Engineer: The target is a bacterial RNA pseudouridylate synthase, or one domain of it: MINVLYEDNHVLCVEKPINIPVMEDDSHDMDLLTMCKEYLKEKYQKPGNVYCGLVHRLDRPVGGVMVFAKTSKAASRLSEAVRTHQLKKEYIAILDGIPIKKADTLEDYLSKDTRTNTVSVTDAKHGKKCHLSYEVIGQKSKQSLVHIVLGTGRSHQIRVQFASRKLPLIHDQRYNPHTTKGPIGLYAFRLTFPHPTLKTPIVVQATPSQSIWKEFEVNYDKL

The starting design is a 63-residue minibinder: SDADRIRGIAAELVRLAGQGDFAGMKKIINALSKDSQRKVKKELGKSDEDDMYALKAFNLILQ

Modelled complex:
Amino acid sequence: MINVLYEDNHVLCVEKPINIPVMEDDSHDMDLLTMCKEYLKEKYQKPGNVYCGLVHRLDRPVGGVMVFAKTSKAASRLSEAVRTHQLKKEYIAILDGIPIKKADTLEDYLSKDTRTNTVSVTDAKHGKKCHLSYEVIGQKSKQSLVHIVLGTGRSHQIRVQFASRKLPLIHDQRYNPHTTKGPIGLYAFRLTFPHPTLKTPIVVQATPSQSIWKEFEVNYDKL
Amino acid sequence: SDADRIRGIAAELVRLAGQGDFAGMKKIINALSKDSQRKVKKELGKSDEDDMYALKAFNLILQ
Repeated sequence: MINVLYEDNHVLCVEKPINIPVMEDDSHDMDLLTMCKEYLKEKYQKPGNVYCGLVHRLDRPVGGVMVFAKTSKAASRLSEAVRTHQLKKEYIAILDGIPIKKADTLEDYLSKDTRTNTVSVTDAKHGKKCHLSYEVIGQKSKQSLVHIVLGTGRSHQIRVQFASRKLPLIHDQRYNPHTTKGPIGLYAFRLTFPHPTLKTPIVVQATPSQSIWKEFEVNYDKL
Repeated sequence: SDADRIRGIAAELVRLAGQGDFAGMKKIINALSKDSQRKVKKELGKSDEDDMYALKAFNLILQ
């Protein structure tokens, strides 16, 4: 059963659970796209195949807000908005460390080793440009909570950009060398996108349920 | 390997889609077996969010 945050005739917005893929991969684990199709088929009692368009993604360990298209026309329009960076994607993250600057824009070039599925920082010749902006909004002991506005959508981008600065996310099993088991300290809490027909911005927000987030008393509405 | 071939085709389709060269994409896609088309579609589904428009274009061409 999926957590539906917003739905109309054109879009379906849901909270992606942690540790599931957004679409079928070689693991054959249940994926979010299939869950959305099953939801739509059951709700509207569709006898055949149901259209549901994937237009953006989150990493497998990452939870949060996603939008799916309910028609091919909506998918086309949302895909163009993604391509032209018209979606505002906001995350919260818990860093193992405290940035020197309370707010900054991080720019890097990233490359992915497809053999190991590992992303690293490189140069303009060998990588793809990426950027994000962050602001520290909380601090406990040697950990910090940051609000992130994502500027580009490269694989593992937030995880690698912070890890490369020795500020890895808590519980990041791939990029945090000192991590223990637990839910990754990264959550996509707010998504703003242009409605595919009305063109007005739609804002969808969710709050994470895992205990790691409760330690910071976040007021999501004031971010 | 076959996996390397599929990844190479997917990468070329992403490049062509970014250039708006849909005729070039169509030529490549129509030359593929249905099994290769299925594998390439799956590989495009693994693309970064910024490159996912190639999957959309791929699906429109097969329509």

How does it sit?

Analyst: It docks through helix 3, helix 4 and the loop between them. Binder K42 and K46 form salt bridges with target D26, while the acidic run from D48 to D51 meets target K89, K128 and R154. Binder M52 lies along target L54 to R57, and binder Y53 and K56 rest on target R83 and S76. All structures and outcomes here are computed, and none is measured.

Engineer: What would you expect from M to Y at position 52 of the binder?

Analyst: Expect weaker binding. Methionine lies against target L54, V55, H56 and R57, whereas the tyrosine candidate has no reliable placement. The ring may be too bulky for that loop. The starting design remains the template, the best so far, on which each mutation is made and judged.

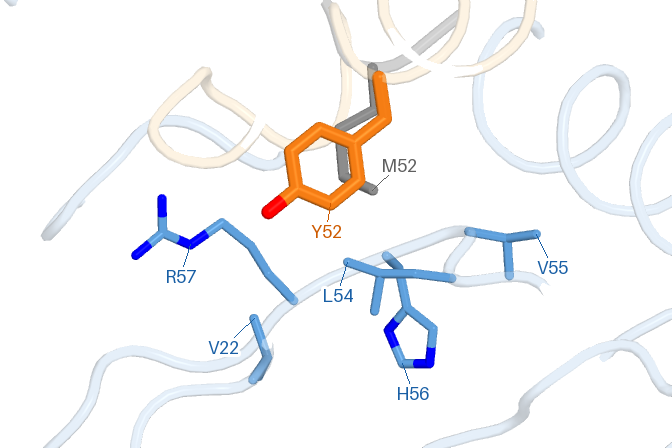
M to Y at position 52 near target L54 to R57, with the old side chain gray, the new one orange and target residues blue. Throughout, dashed lines are the polar contacts of just the one model drawn; the text goes by what most predictions agree on, which may be fewer bonds.

Engineer: Your verdict on D to L at position 50: a help, a hindrance or neither?

Analyst: A predicted hindrance. The aspartate hydrogen-bonds to target G153 and pairs with R154. Leucine leaves the docking uncertain, perhaps because it offers that arginine no opposite charge.

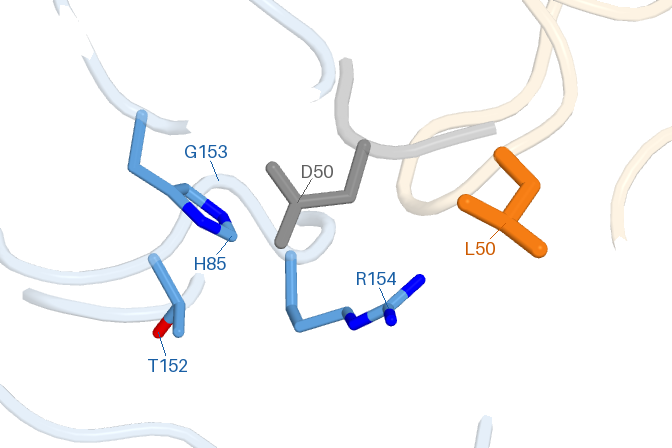
D to L at position 50, overlaid on the template's pose, near target G153 and R154.

Engineer: Is binding impaired by S to G at position 47?

Analyst: Not at all; it's predicted to be greatly enhanced. Serine's backbone hydrogen-bonds to target R57, while glycine only grazes R57 and S155. Binder D48 leaves target S155 and gains a salt bridge with K128, binder E49 hydrogen-bonds to target H85, and binder K42 reaches target E24. Glycine's backbone freedom may let the loop settle differently. This candidate becomes the template.

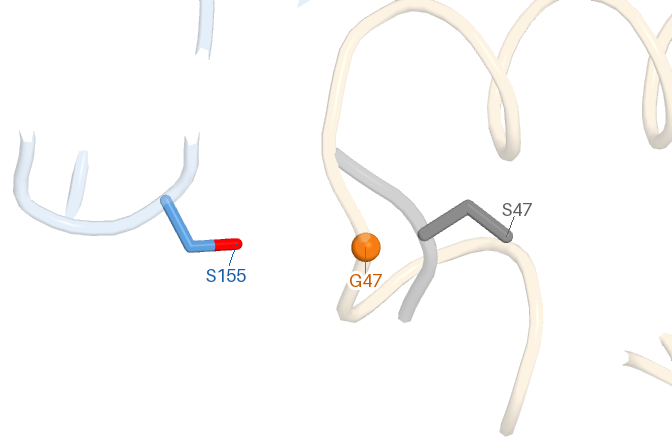
S to G at position 47, beside target S155.

Engineer: Gain, loss or no change from G to K at position 20?

Analyst: A large predicted gain. This loop glycine has no lasting contact, but lysine forms a salt bridge with target E80, and binder Y53 gains a hydrogen bond to the same glutamate. Together they seem to outweigh the positive charge of target R83 nearby. K20 joins the template.

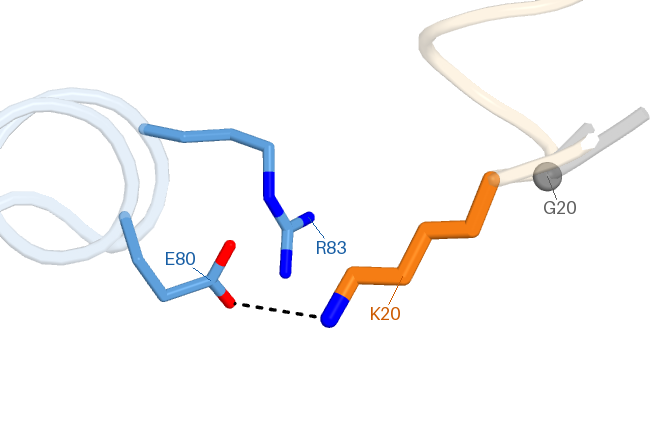
G to K at position 20, near target E80 and R83.

Engineer: True or false: E to I at position 49 would cost some binding.

Analyst: True; predicted binding falls sharply. In helix 4, the glutamate hydrogen-bonds to target H85 and G153 and forms a salt bridge with R154. Isoleucine keeps the bond between its backbone and that of G153 and touches target V82, but its hydrocarbon side chain cannot supply the polar links.

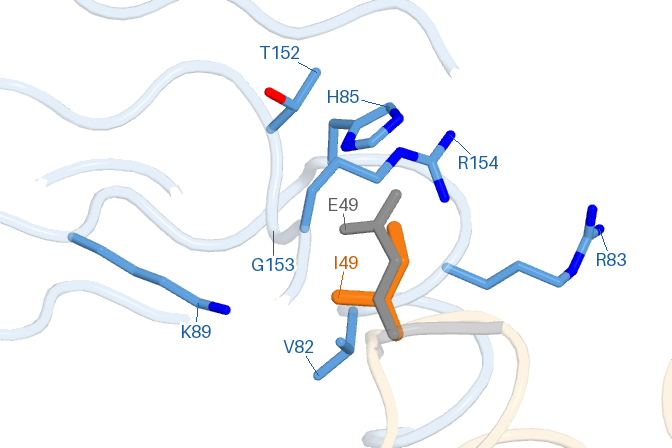
E to I at position 49, near target V82, H85, G153 and R154.

Engineer: How would binding shift with E to S at position 49?

Analyst: It is expected to weaken greatly. Serine holds on to target G153 but loses H85 and R154. Polarity alone seems insufficient without glutamate's reach and charge.

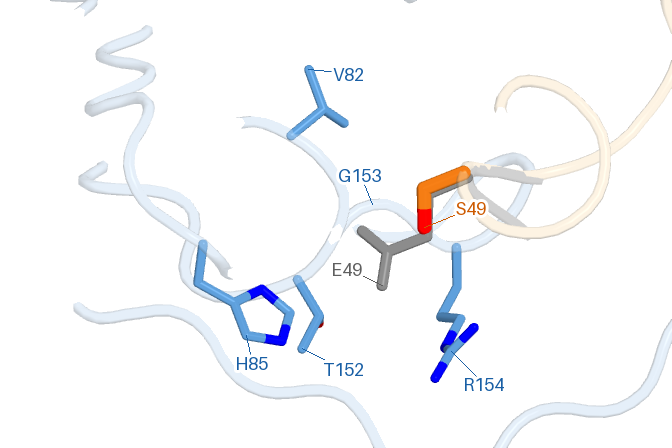
E to S at position 49, near target H85, G153 and R154.

Engineer: What would you expect from E to T at position 49?

Analyst: Expect weaker binding. Threonine hydrogen-bonds to the backbone of target G153 and leans on V82, which may soften the loss, but it too gives up H85 and R154.

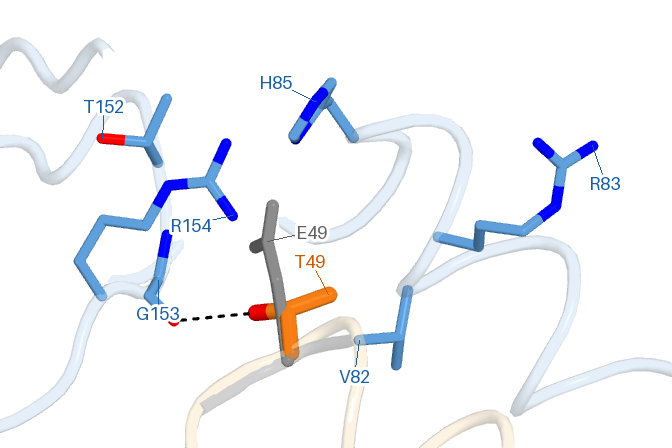
E to T at position 49, with target V82, H85 and G153.

Engineer: Is E to M at position 49 a help, a hindrance or neither?

Analyst: A major hindrance in the predictions. Methionine is long enough to lie against target V82, R83, H85, G153 and R154, yet it lacks the H85 hydrogen bond and the R154 salt bridge. Covering this patch apparently matters less than matching its chemistry, and E49 stays.

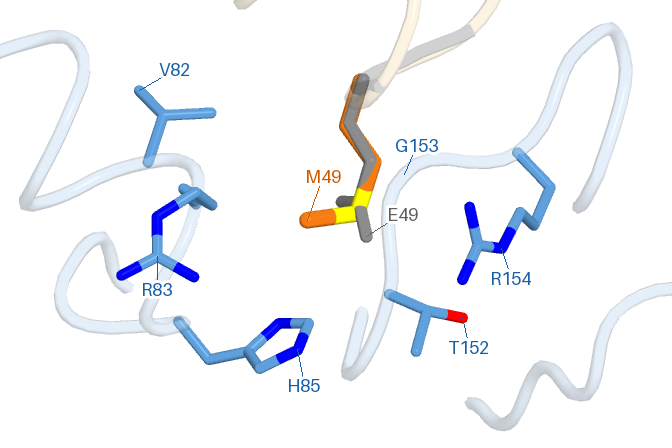
E to M at position 49, among target V82, R83, H85, G153 and R154.

Engineer: Is binding impaired by G to K at position 47?

Analyst: Yes, severely, as modelled. Glycine sits lightly by target R57 and S155, and with lysine no dependable arrangement emerges. Reduced loop freedom or a positive charge near R57 could be responsible, though there are no contacts to confirm either.

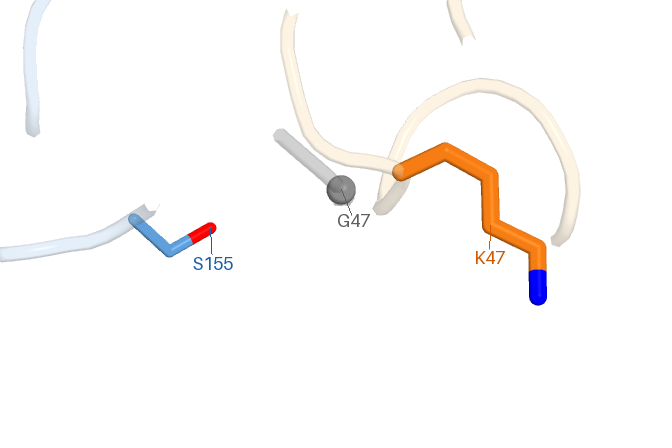
G to K at position 47, beside target S155.

Engineer: Gain, loss or no change from D to Y at position 48?

Analyst: A large computed loss. The loop aspartate pairs with both target K128 and R154, while the tyrosine candidate cannot be placed with confidence. A big neutral ring is probably a poor match for two positive charges.

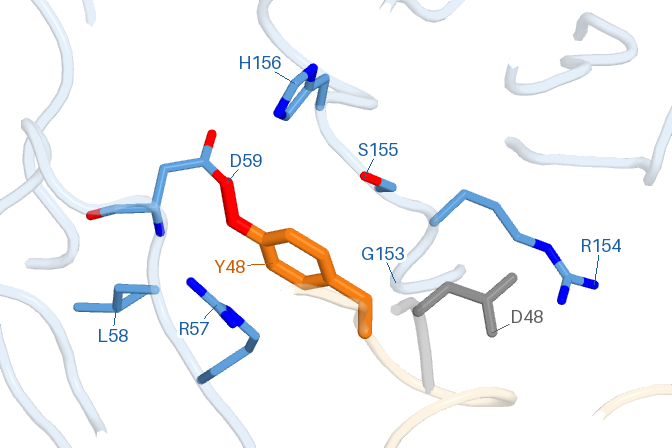
D to Y at position 48, near target R57, R154 and S155.

Engineer: True or false: L to M at position 60 would cost some binding.

Analyst: False; predicted binding is retained. Leucine, on helix 4, rests on target S72. Methionine just brushes S72 and S76, and binder K56 loses touch with target A75. These contacts seem to tolerate small shifts. Without a gain, the template keeps leucine.

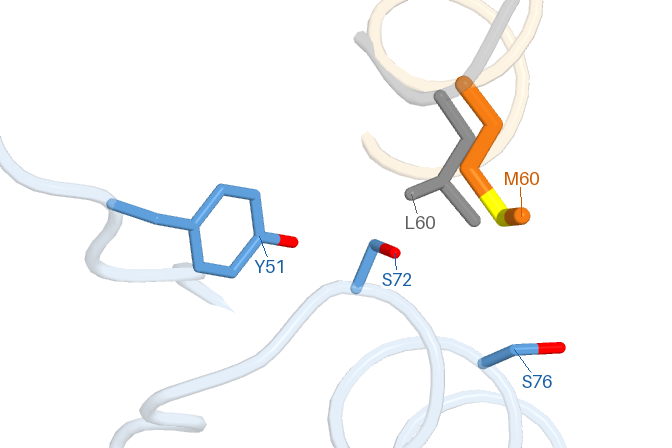
L to M at position 60, near target Y51, S72 and S76.

Engineer: How would binding shift if the binder took on G to E at position 47?

Analyst: It is predicted to weaken markedly. The backbone hydrogen bond to target R57 returns, and the neighbours revert towards their starting contacts. Binder D48 trades target K128 for S155, binder E49 trades its bond to target H85 for H56 and K89, and binder K20 loses its bridge to target E80. The R57 bond seems to come with a poorer overall fit.

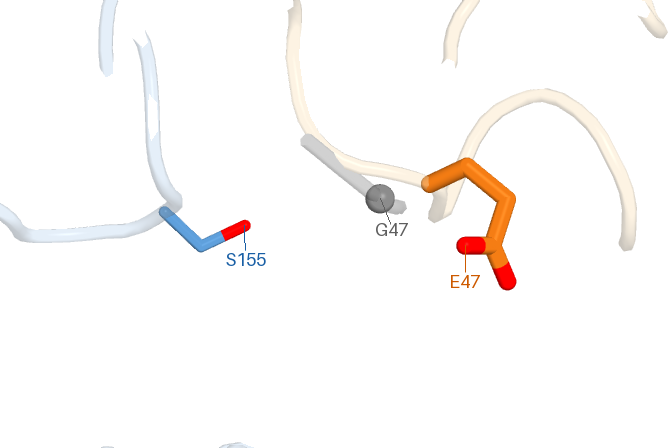
G to E at position 47, beside target S155.

Engineer: What would you expect from M to V at position 52?

Analyst: Expect roughly unchanged binding. Valine keeps target L54 and R57 and touches V55 in place of H56. Binder K46 gains a salt bridge with target D26, while binder E49 no longer nestles against target H85. The changes may cancel out, and methionine stays.

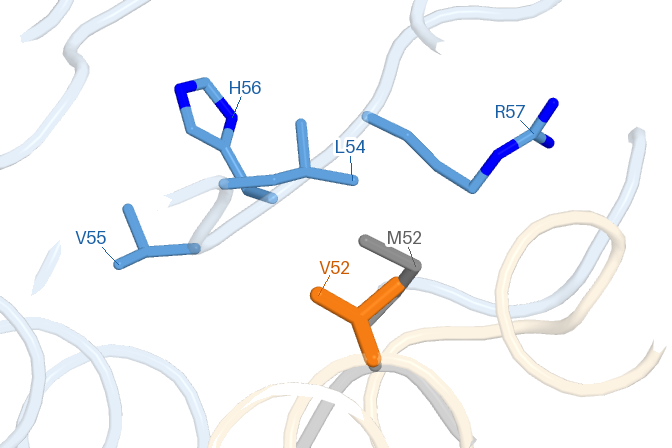
M to V at position 52, along target L54 to R57.

Engineer: Your verdict on K to E at position 20: help, hindrance or neither?

Analyst: A large predicted hindrance. Glutamate pairs with target R83 instead of E80, but binder Y53 loses its hydrogen bond to E80, and binder E49 its packing against target H85. Both charges find a partner here, yet engaging E80 appears to support the surrounding interface much better.

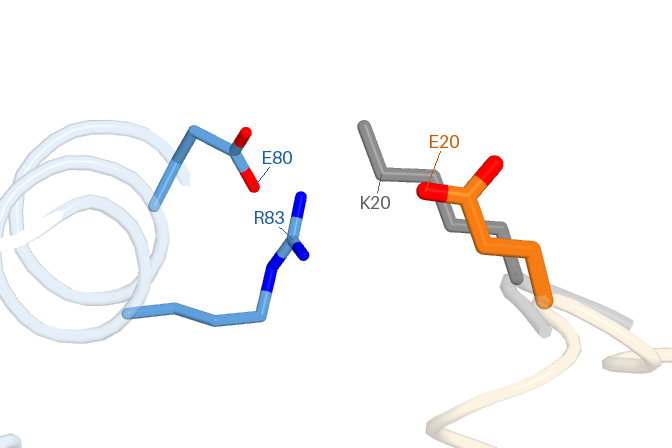
K to E at position 20, near target E80 and R83.

Engineer: Is binding impaired by K to T at position 56?

Analyst: No, it's predicted to be enhanced. Lysine, on helix 4, stretches across target A75, S76 and S79. Threonine keeps A75 and S79 and adds a hydrogen bond to the backbone of target L54. Its short, hydroxyl-bearing side chain plausibly ties the helix to that loop. T56 enters the template.

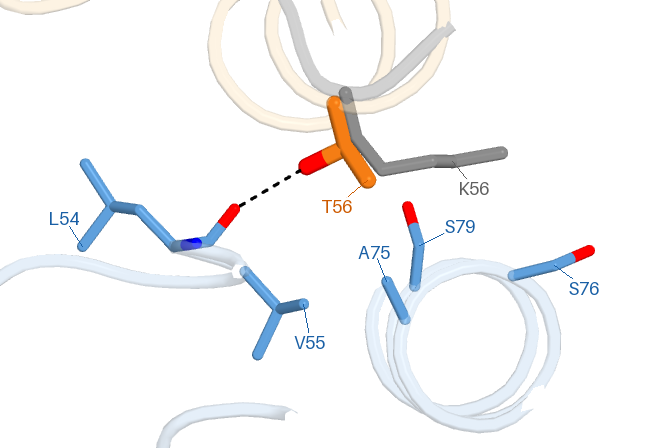
K to T at position 56, near target L54, A75, S76 and S79.

Engineer: Gain, loss or no change from G to P at position 47?

Analyst: A large modelled loss. Glycine's light touch again gives way to a backbone hydrogen bond with target R57. Binder D48 returns to target S155, binder E49 engages target H56, and binder K42 loses target E24. Rigid proline probably cannot adopt the loop shape that glycine allows.

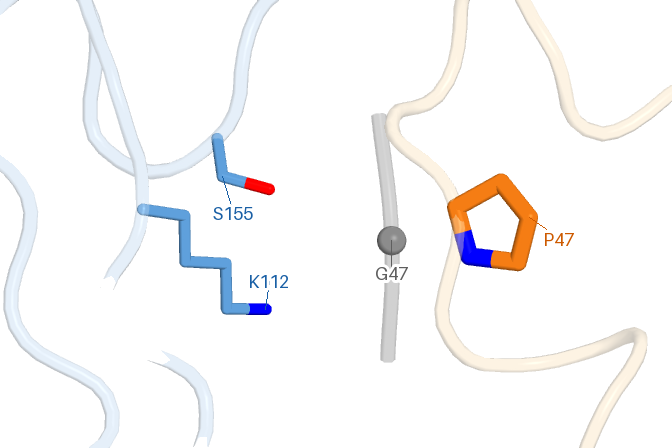
G to P at position 47, near target K112 and S155.

Engineer: True or false: M to I at position 52 would cost some binding.

Analyst: False; computed binding is about the same. Isoleucine touches target V55 and R57 where methionine touches L54, H56 and R57. Binder E49 also loses its packing against target H85 and its bridge to R154, and the contacts don't explain why that costs so little. The template is unchanged.

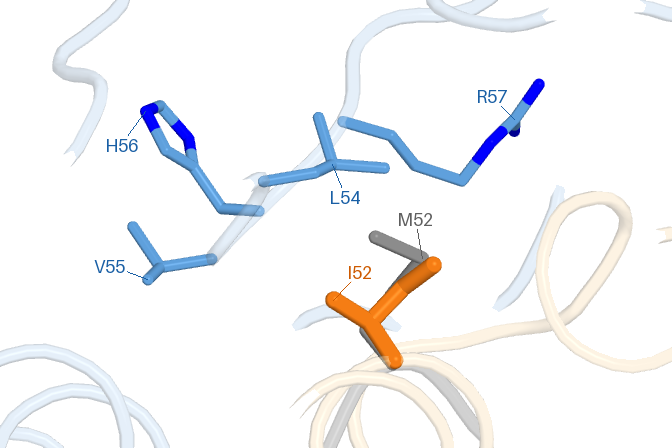
M to I at position 52, along target L54 to R57.

Engineer: Which candidate ranks best overall?

Analyst: The one combining S to G at position 47, G to K at position 20 and K to T at position 56. Its interface is confidently modelled, and it is predicted to bind far better than the start: SDADRIRGIAAELVRLAGQKDFAGMKKIINALSKDSQRKVKKELGKGDEDDMYALTAFNLILQ

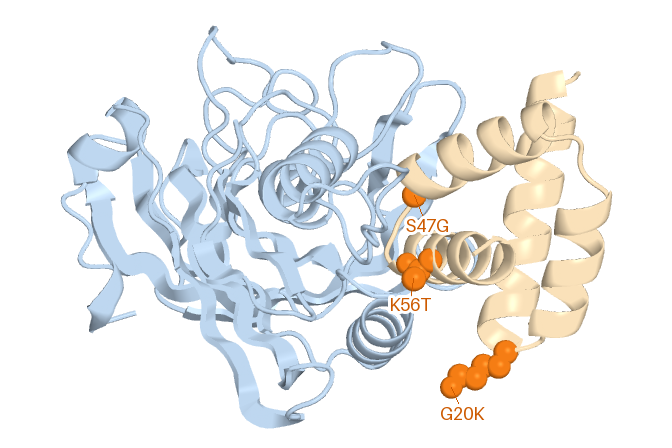
The final complex, with the target pale blue, the binder pale orange and side chains that differ from the start as orange spheres.

Engineer: So what does this target want from a binder?

Analyst: The predictions favor acidic side chains at binder positions 48 to 50, facing target K128 and R154, with glutamate at 49 also reaching target H85. They favor glycine just before that run at 47, lysine at 20 for target E80, and threonine at 56 for the backbone of target L54. Position 52 accepts the nonpolar methionine, valine or isoleucine, and 60 accepts leucine or methionine. They disfavor tyrosine at 52, a negative charge at 20, neutral replacements at 48 to 50, and every alternative to glycine tried at 47, even those that add a hydrogen bond.